Researcher: How does a small protein grip a surface where exposed strand backbone and greasy side chains lie among charged groups? That is the problem posed by this archaeal Lrp/AsnC family transcriptional regulator.

The target sequence is: MARGFVLIDVEPGKEMEAFRGFKRVKGVVEATPLLGDIDFLLIVEAETANDIAKIVINHIRKVVGVVSTKTLVEDEFLKHFEDLI

The starting 80-residue minibinder is: RRYTIRIPASDSEAEAERQARQIMARIIRAVGNRALYAGAAVDDDGKRSLALIARVDGRLILVEVYRDGDEIVIEVTLLQ

The two are predicted to dock like this:
Amino acid sequence: MARGFVLIDVEPGKEMEAFRGFKRVKGVVEATPLLGDIDFLLIVEAETANDIAKIVINHIRKVVGVVSTKTLVEDEFLKHFEDLI
Amino acid sequence: RRYTIRIPASDSEAEAERQARQIMARIIRAVGNRALYAGAAVDDDGKRSLALIARVDGRLILVEVYRDGDEIVIEVTLLQ
């Protein structure tokens, strides 16, 4: 099971419609409105990081109003670096 | 609000990648237990970055480290 974070910009005026759209996407376990330069943070869970990428490309990007996405997936190297300190 | 720092990148792709990882590792060490998530990020164009989400002084921030041509970019974005 893998987890990803998706940062999303939405066209002004379409935030509520996009929010409802995110809630309908399988694998999106949380959708959080933000107040800064980025409009939403989504938490997505799937079996693999590749499956997360597919959810973003095939479903999240197609939600009405979505202008851009940026997908963050856990990096095993960065986690182990903390252990070495 | 967004803050950007640019520094020269190493000439080779492998050394620039190591440089970016070392920069992010130092940032993670500096923020300590305020870091919430660290990993690789990919945008819609397939551009990759190293990314950190942290809560500093009650604010949620995104820190990204990536290569842009002959520069390494360190970018801090206020999320909340």

Modeller: The binder lays a strand alongside one of the target's, with side chains reaching toward nearby helices and loops. All structures and effects of edits here are computed predictions, not measurements.

Researcher: The first round is A25L. The binder's helical Ala25 rests against target Phe81. Is the variant predicted to retain less affinity than the starting design?

Modeller: No, about the same. Leu25 reaches target Phe77 and Leu84 instead, apparently trading one hydrophobic contact for others of similar worth. The start remains the working design.

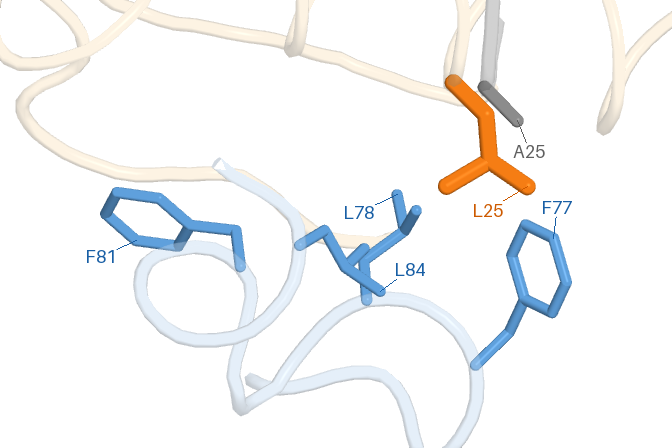
A25L near target Phe77, Phe81 and Leu84, with the old side chain gray, the new one orange and target residues blue. Only one of the repeated predictions is pictured each time, with dashes for its possible hydrogen bonds; a bond that most other predictions lack is treated as absent in the text.

Researcher: Does A25E, putting an acid in that spot beside target Phe81, improve predicted recognition?

Modeller: No, it is essentially unaffected. Glu25 only grazes target Phe77 and Leu84, while binder Ala35 picks up Phe81. This position seems tolerant, and Ala25 stays.

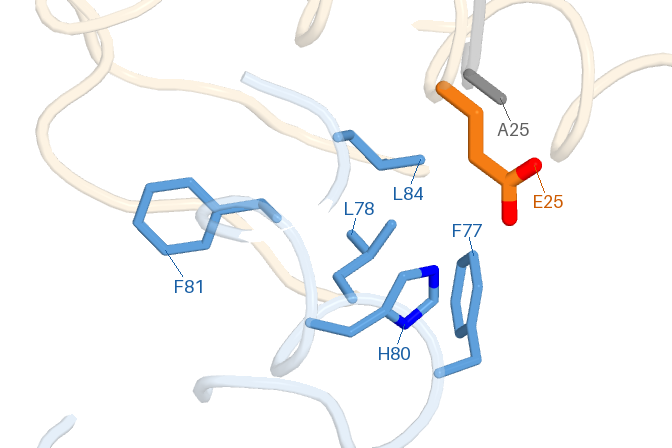
A25E with target Phe77, Phe81 and Leu84.

Researcher: Next come Y37F and A38P together, in the binder's second strand. Tyr37 lies against target Phe5, Leu72, Val73 and Glu74, hydrogen-bonding to the backbone of the last three. Ala38 skims target Glu74, Asp75 and Leu78. Which design is predicted to bind more tightly?

Modeller: The variant, which becomes the working design. Phe37 keeps the ring's contacts without the hydrogen bonds, and Pro38 meets target Leu78. Binder Ile53 also gains target Phe5, and binder Leu79 gains target Leu7. Better hydrophobic packing is plausible, but this round cannot credit either edit alone.

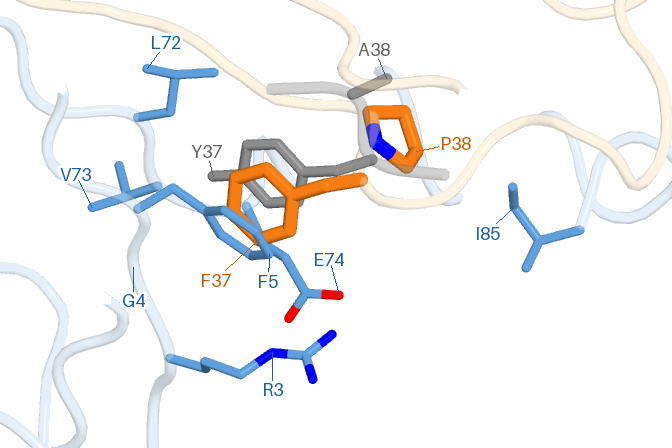
Y37F and A38P with target Phe5, Leu72, Val73 and Glu74.

Researcher: Now R29V with D44L. The binder's helical Arg29 brushes target Leu84. Its loop residue Asp44 touches target Ser68, salt-bridges to Arg61 and hydrogen-bonds to Thr69. Would the pair change predicted binding?

Modeller: Yes, it weakens, and the model finds no convincing arrangement for the complex. Leucine cannot supply aspartate's side-chain polar bonds, a likely cost, though R29V may contribute. Both are dropped.

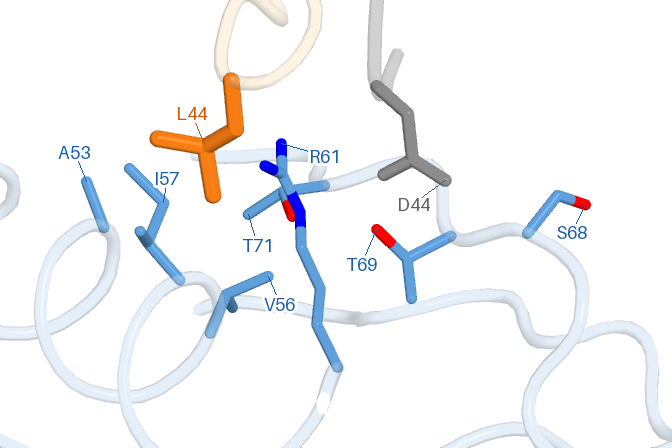
D44L, laid onto the earlier design's pose, with target Arg61, Ser68 and Thr69.

Researcher: Take E64H with L79T. Binder Glu64, in the fifth strand, lies along target Lys70 and forms a salt bridge with it. Binder Leu79, in the sixth, contacts target Leu7, Leu34 and Ile38. Would the model make this binder worse or better?

Modeller: Much worse, with no reliable placement on the target. The pair removes a negative charge and shrinks a hydrophobic side chain, and either could be responsible. Neither is kept.

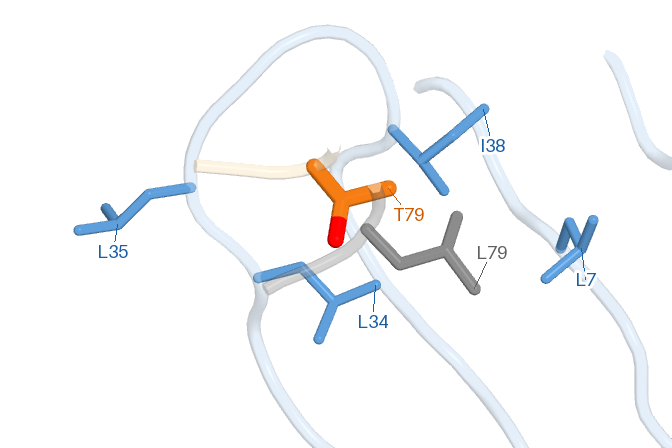
L79T with target Leu7, Leu34 and Ile38.

Researcher: The binder's helical Arg21 leans on target Phe77. Sort R21Q by prediction: stronger, weaker or no change?

Modeller: No real change. Gln21 makes no lasting target contact, so the arginine's contact with that ring probably adds little. Arg21 stays.

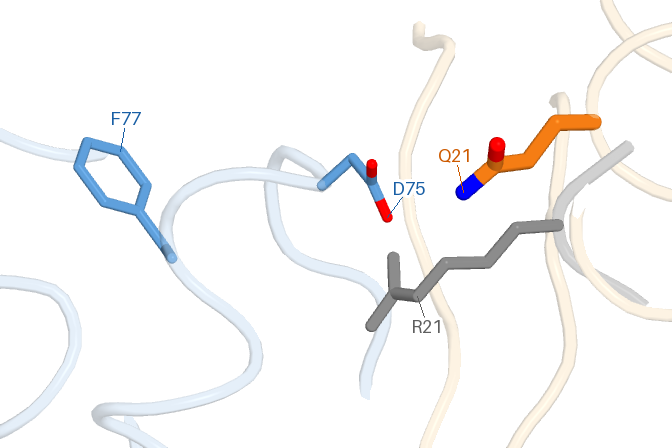
R21Q with target Asp75 and Phe77.

Researcher: What about E64H alone, replacing the partner of target Lys70? Does it retain less predicted affinity?

Modeller: Yes, far less, and again the binder has no dependable pose. Histidine offers lysine no negative charge, which may explain the rejection. This edit suffices for a large loss, so the effect of L79T remains unknown.

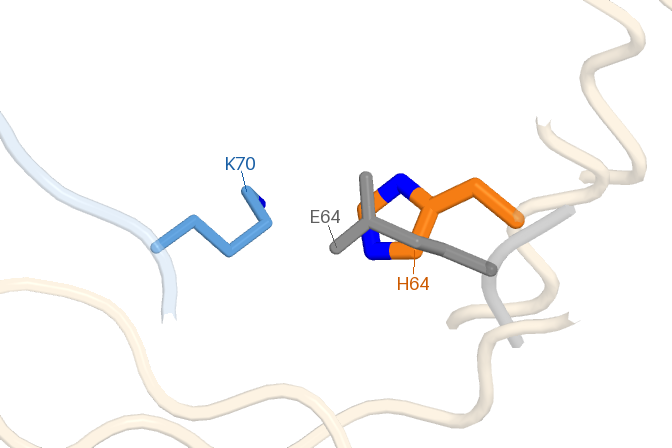
E64H with target Lys70.

Researcher: Does E64S, a small polar residue in place of that same salt-bridging glutamate, improve modelled recognition?

Modeller: No, recognition worsens, though less than with histidine. Ser64 scarcely reaches target Lys70. It lacks both charge and length, but may be easier to accommodate than a ring. Glu64 stays.

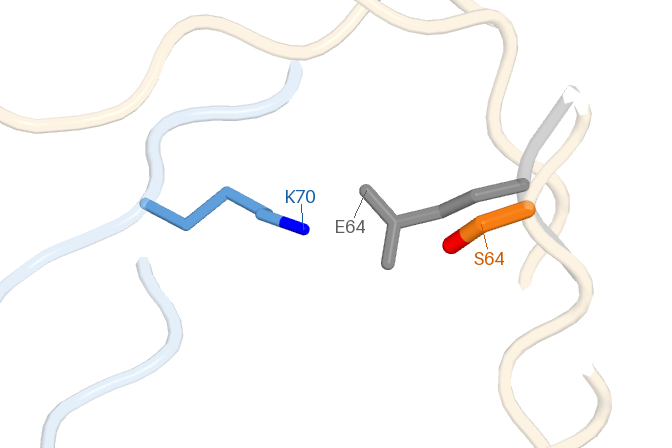
E64S with target Lys70.

Researcher: P38E replaces the binder proline that sits against target Leu78. Which is predicted to bind more tightly, variant or working design?

Modeller: The variant, and it is carried forward. Glu38 only brushes target Glu74 and Asp75, while binder Arg21 loses target Phe77 and binder Leu62 loses target Leu7. These contacts don't explain the gain. Perhaps the strand is more comfortable without proline's constrained backbone.

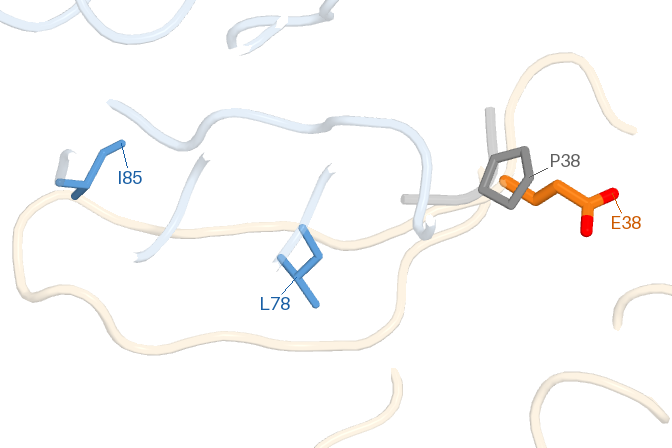
P38E with target Leu78 and Ile85.

Researcher: D44G removes the binder side chain that engages target Arg61, Ser68 and Thr69. Would predicted binding differ?

Modeller: Yes, it is far weaker. Gly44 keeps only the backbone hydrogen bond with target Thr69. New contacts from binder Val42 to target Ile85 and binder Asp43 to target Lys70 don't compensate. The carboxylate probably anchors this loop, and glycine may also loosen it. Asp44 stays.

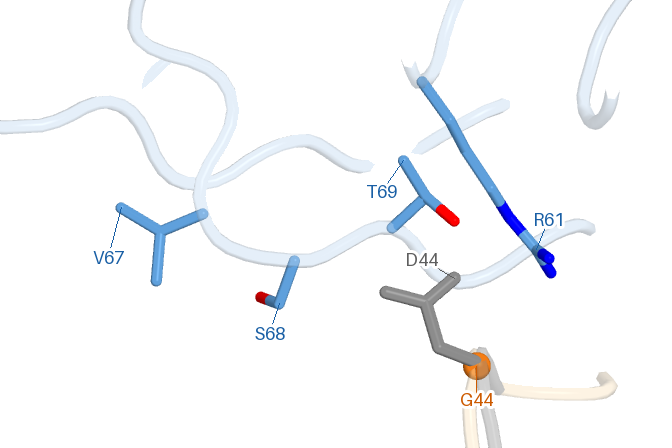
D44G with target Arg61, Ser68 and Thr69.

Researcher: Binder Ala41, in the pairing strand, faces target Lys70 and Leu72. Would A41I be worse or better in the model?

Modeller: Much worse, so alanine stays. Ile41 touches the same residues and binder Val42 gains target Ile85, but binder Glu64 loses its packing against target Lys70, as does binder Asp44 against target Arg61. The added bulk seems to disturb the neighbouring fit.

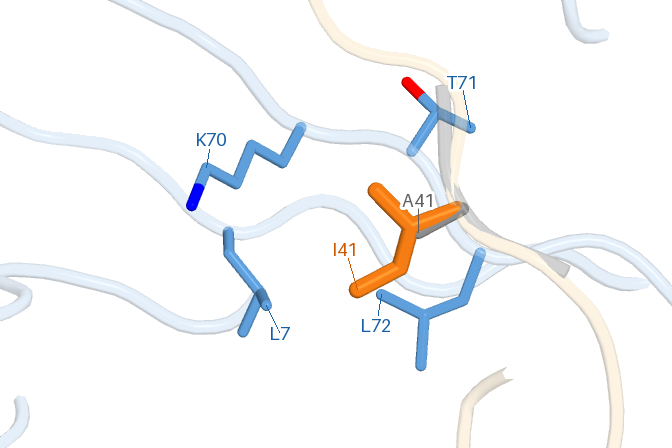
A41I with target Lys70 and Leu72.

Researcher: Binder Val42 pairs its backbone with target Thr71 and rests its side chain on Phe81. Is V42T expected to be stronger, weaker or unchanged?

Modeller: Weaker. Thr42 keeps the backbone bond but loses target Phe81, which meets binder Ala25 as the pose shifts. Threonine has roughly valine's shape, so the likely problem is a hydroxyl where the aromatic ring favors a methyl. Val42 stays.

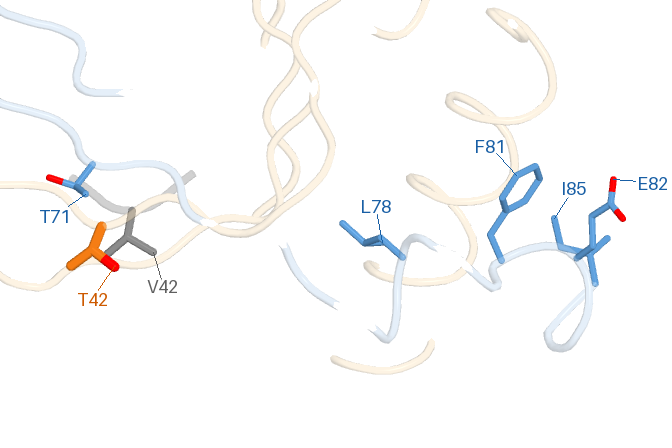
V42T with target Thr71 and Phe81.

Researcher: F37Y restores the binder's original tyrosine, where phenylalanine contacts target Phe5, Leu72, Val73 and Glu74. Does it retain less predicted affinity?

Modeller: Yes, far less. Tyr37 touches only target Phe5 and recovers none of its original hydrogen bonds, although binder Leu62 regains target Leu7. With Glu38 alongside, the hydroxyl apparently keeps the ring from seating fully. This isolates a preference for Phe37 in the working design, which keeps it.

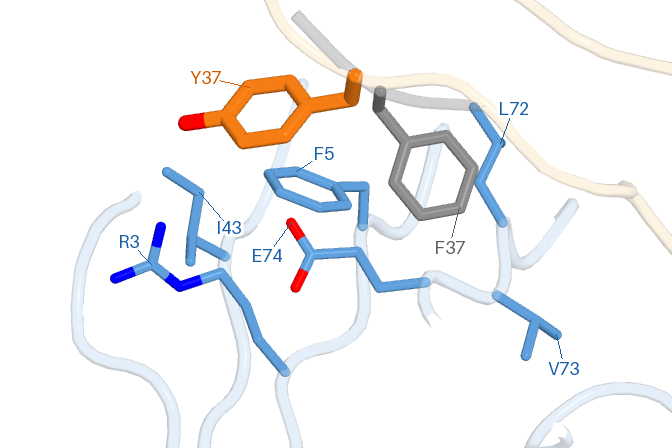
F37Y with target Phe5, Leu72, Val73 and Glu74.

Researcher: Next are A40M and D44E. Binder Ala40 pairs its backbone with target Val73 and touches Leu78, while binder Asp44 holds target Arg61, Ser68 and Thr69. Does predicted recognition improve?

Modeller: No, it worsens greatly, and both are discarded. Met40 keeps alanine's contacts. Glu44 keeps the salt bridge and side-chain hydrogen bonds, but loses the packing and backbone pairing with target Thr69. The longer acid may push the loop away, though methionine's share cannot be separated.

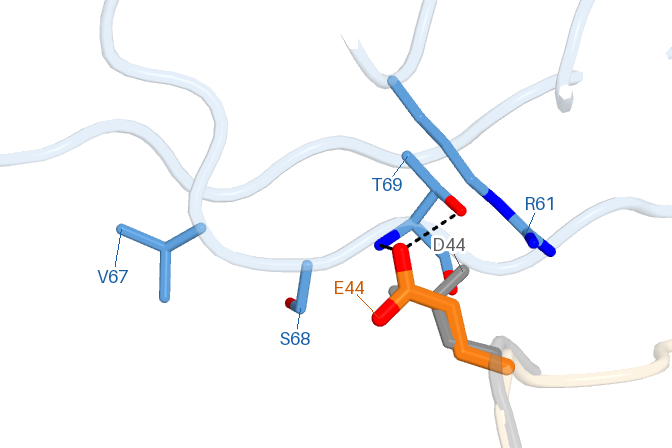
D44E with target Arg61, Ser68 and Thr69.

Researcher: Now A40E alone, at that binder alanine beside target Val73 and Leu78. Which does the model expect to bind more tightly?

Modeller: The working design, by a wide margin. Glu40 preserves the backbone bond but loses target Leu78 and brings its charge close to target Asp75. Repulsion between the acids is the likely reason.

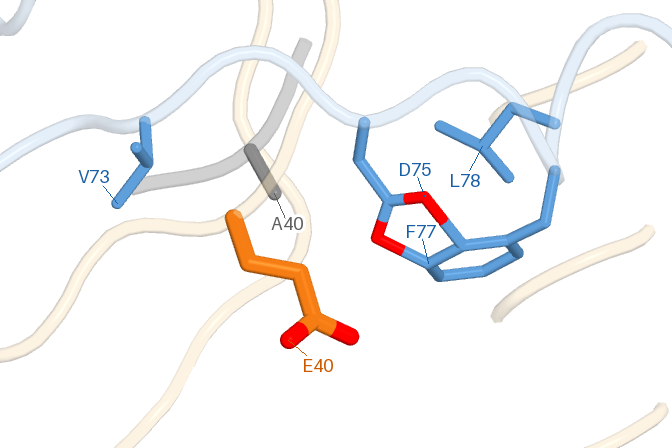
A40E with target Val73, Asp75 and Leu78.

Researcher: E64D shortens the binder acid that lies along target Lys70 and pairs with its charge. Would predicted binding differ?

Modeller: Yes, it is weaker. Asp64 still forms the salt bridge but no longer packs against the lysine, and binder Leu62's renewed contact with target Leu7 doesn't make up for it. Together with serine and histidine, this suggests both charge and reach matter. Glu64 stays.

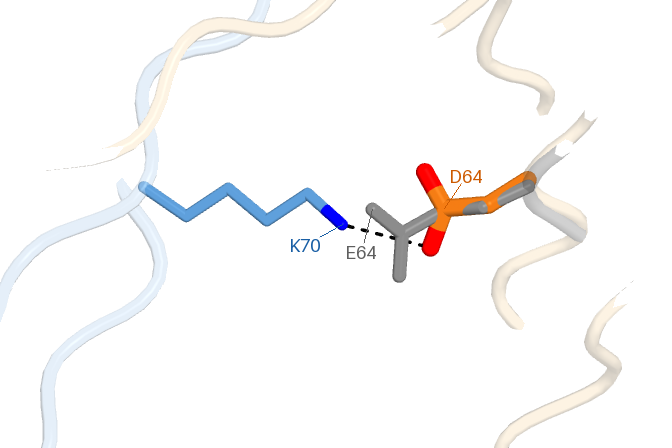
E64D with target Lys70.

Researcher: Binder Ile53, in the fourth strand, contacts target Phe5 and Leu72. Would I53M be predicted to make things worse or better?

Modeller: Better, and it joins the working design. Met53 keeps only target Phe5. Target Leu72 also parts from binder Ala41 and Ala51 and meets binder Leu62, while binder Arg48 gains target Leu78. The flexible, unbranched methionine may let the surfaces settle together more comfortably.

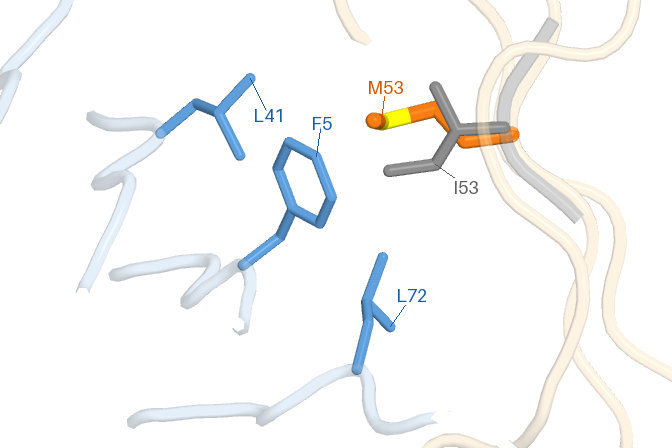
I53M with target Phe5, Leu41 and Leu72.

Researcher: A40I enlarges the binder alanine that pairs with target Val73 and touches Leu78. Is the prediction stronger, weaker or no change?

Modeller: About no change, so Ala40 stays. Ile40 keeps the backbone bond and contacts target Phe77 instead, while binder Arg48 loses target Leu78 and a salt bridge with Glu82. Gains and losses may cancel. Bulk is tolerated here, supporting charge as the trouble with Glu40.

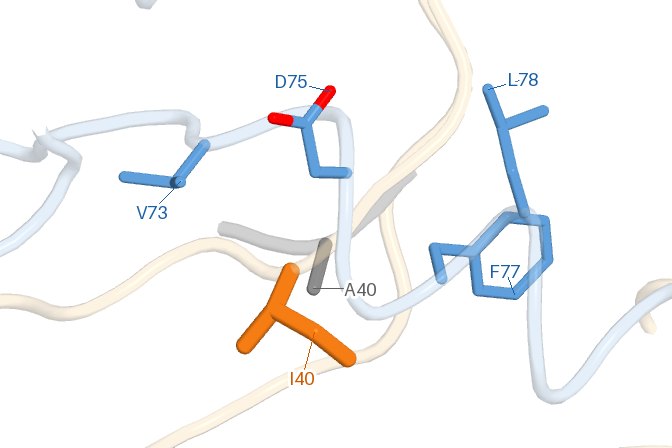
A40I with target Val73, Phe77 and Leu78.

Researcher: Which design comes out best overall?

Modeller: The one carrying Y37F, A38E and I53M. It has a confidently modelled interface and is predicted to bind far better than the start.

Its sequence is: RRYTIRIPASDSEAEAERQARQIMARIIRAVGNRALFEGAAVDDDGKRSLALMARVDGRLILVEVYRDGDEIVIEVTLLQ

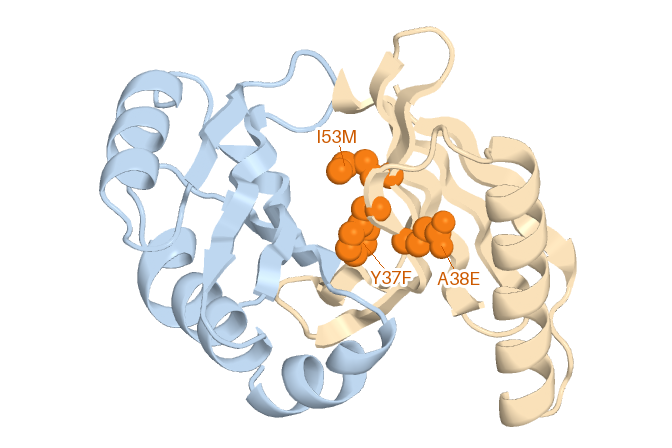
The whole final complex, with the target pale blue, the binder pale orange and side chains that differ from the start as orange spheres.

Researcher: So what does this target want from a binder?

Modeller: The predictions favor a strand whose backbone pairs with target Val73 and Thr71 through binder positions 40 and 42. Along it, they favor an uncharged residue at 40, a small alanine at 41, and a nonpolar valine at 42 against target Phe81. Binder Phe37 and Met53 suit the hydrophobic patch around target Phe5.

They also favor acids of the appropriate length: binder Asp44 for target Arg61 and Thr69, and binder Glu64 for target Lys70. Binder Glu38 is preferred over proline for unclear reasons, and positions 21 and 25 look forgiving. Binder Leu79 covers target Leu7 and Ile38, but its importance is unresolved.

The predictions argue against a hydroxyl at binder position 37 or 42, extra bulk at 41, an acid at 40 beside target Asp75, and losing the carboxylate at 44 or 64.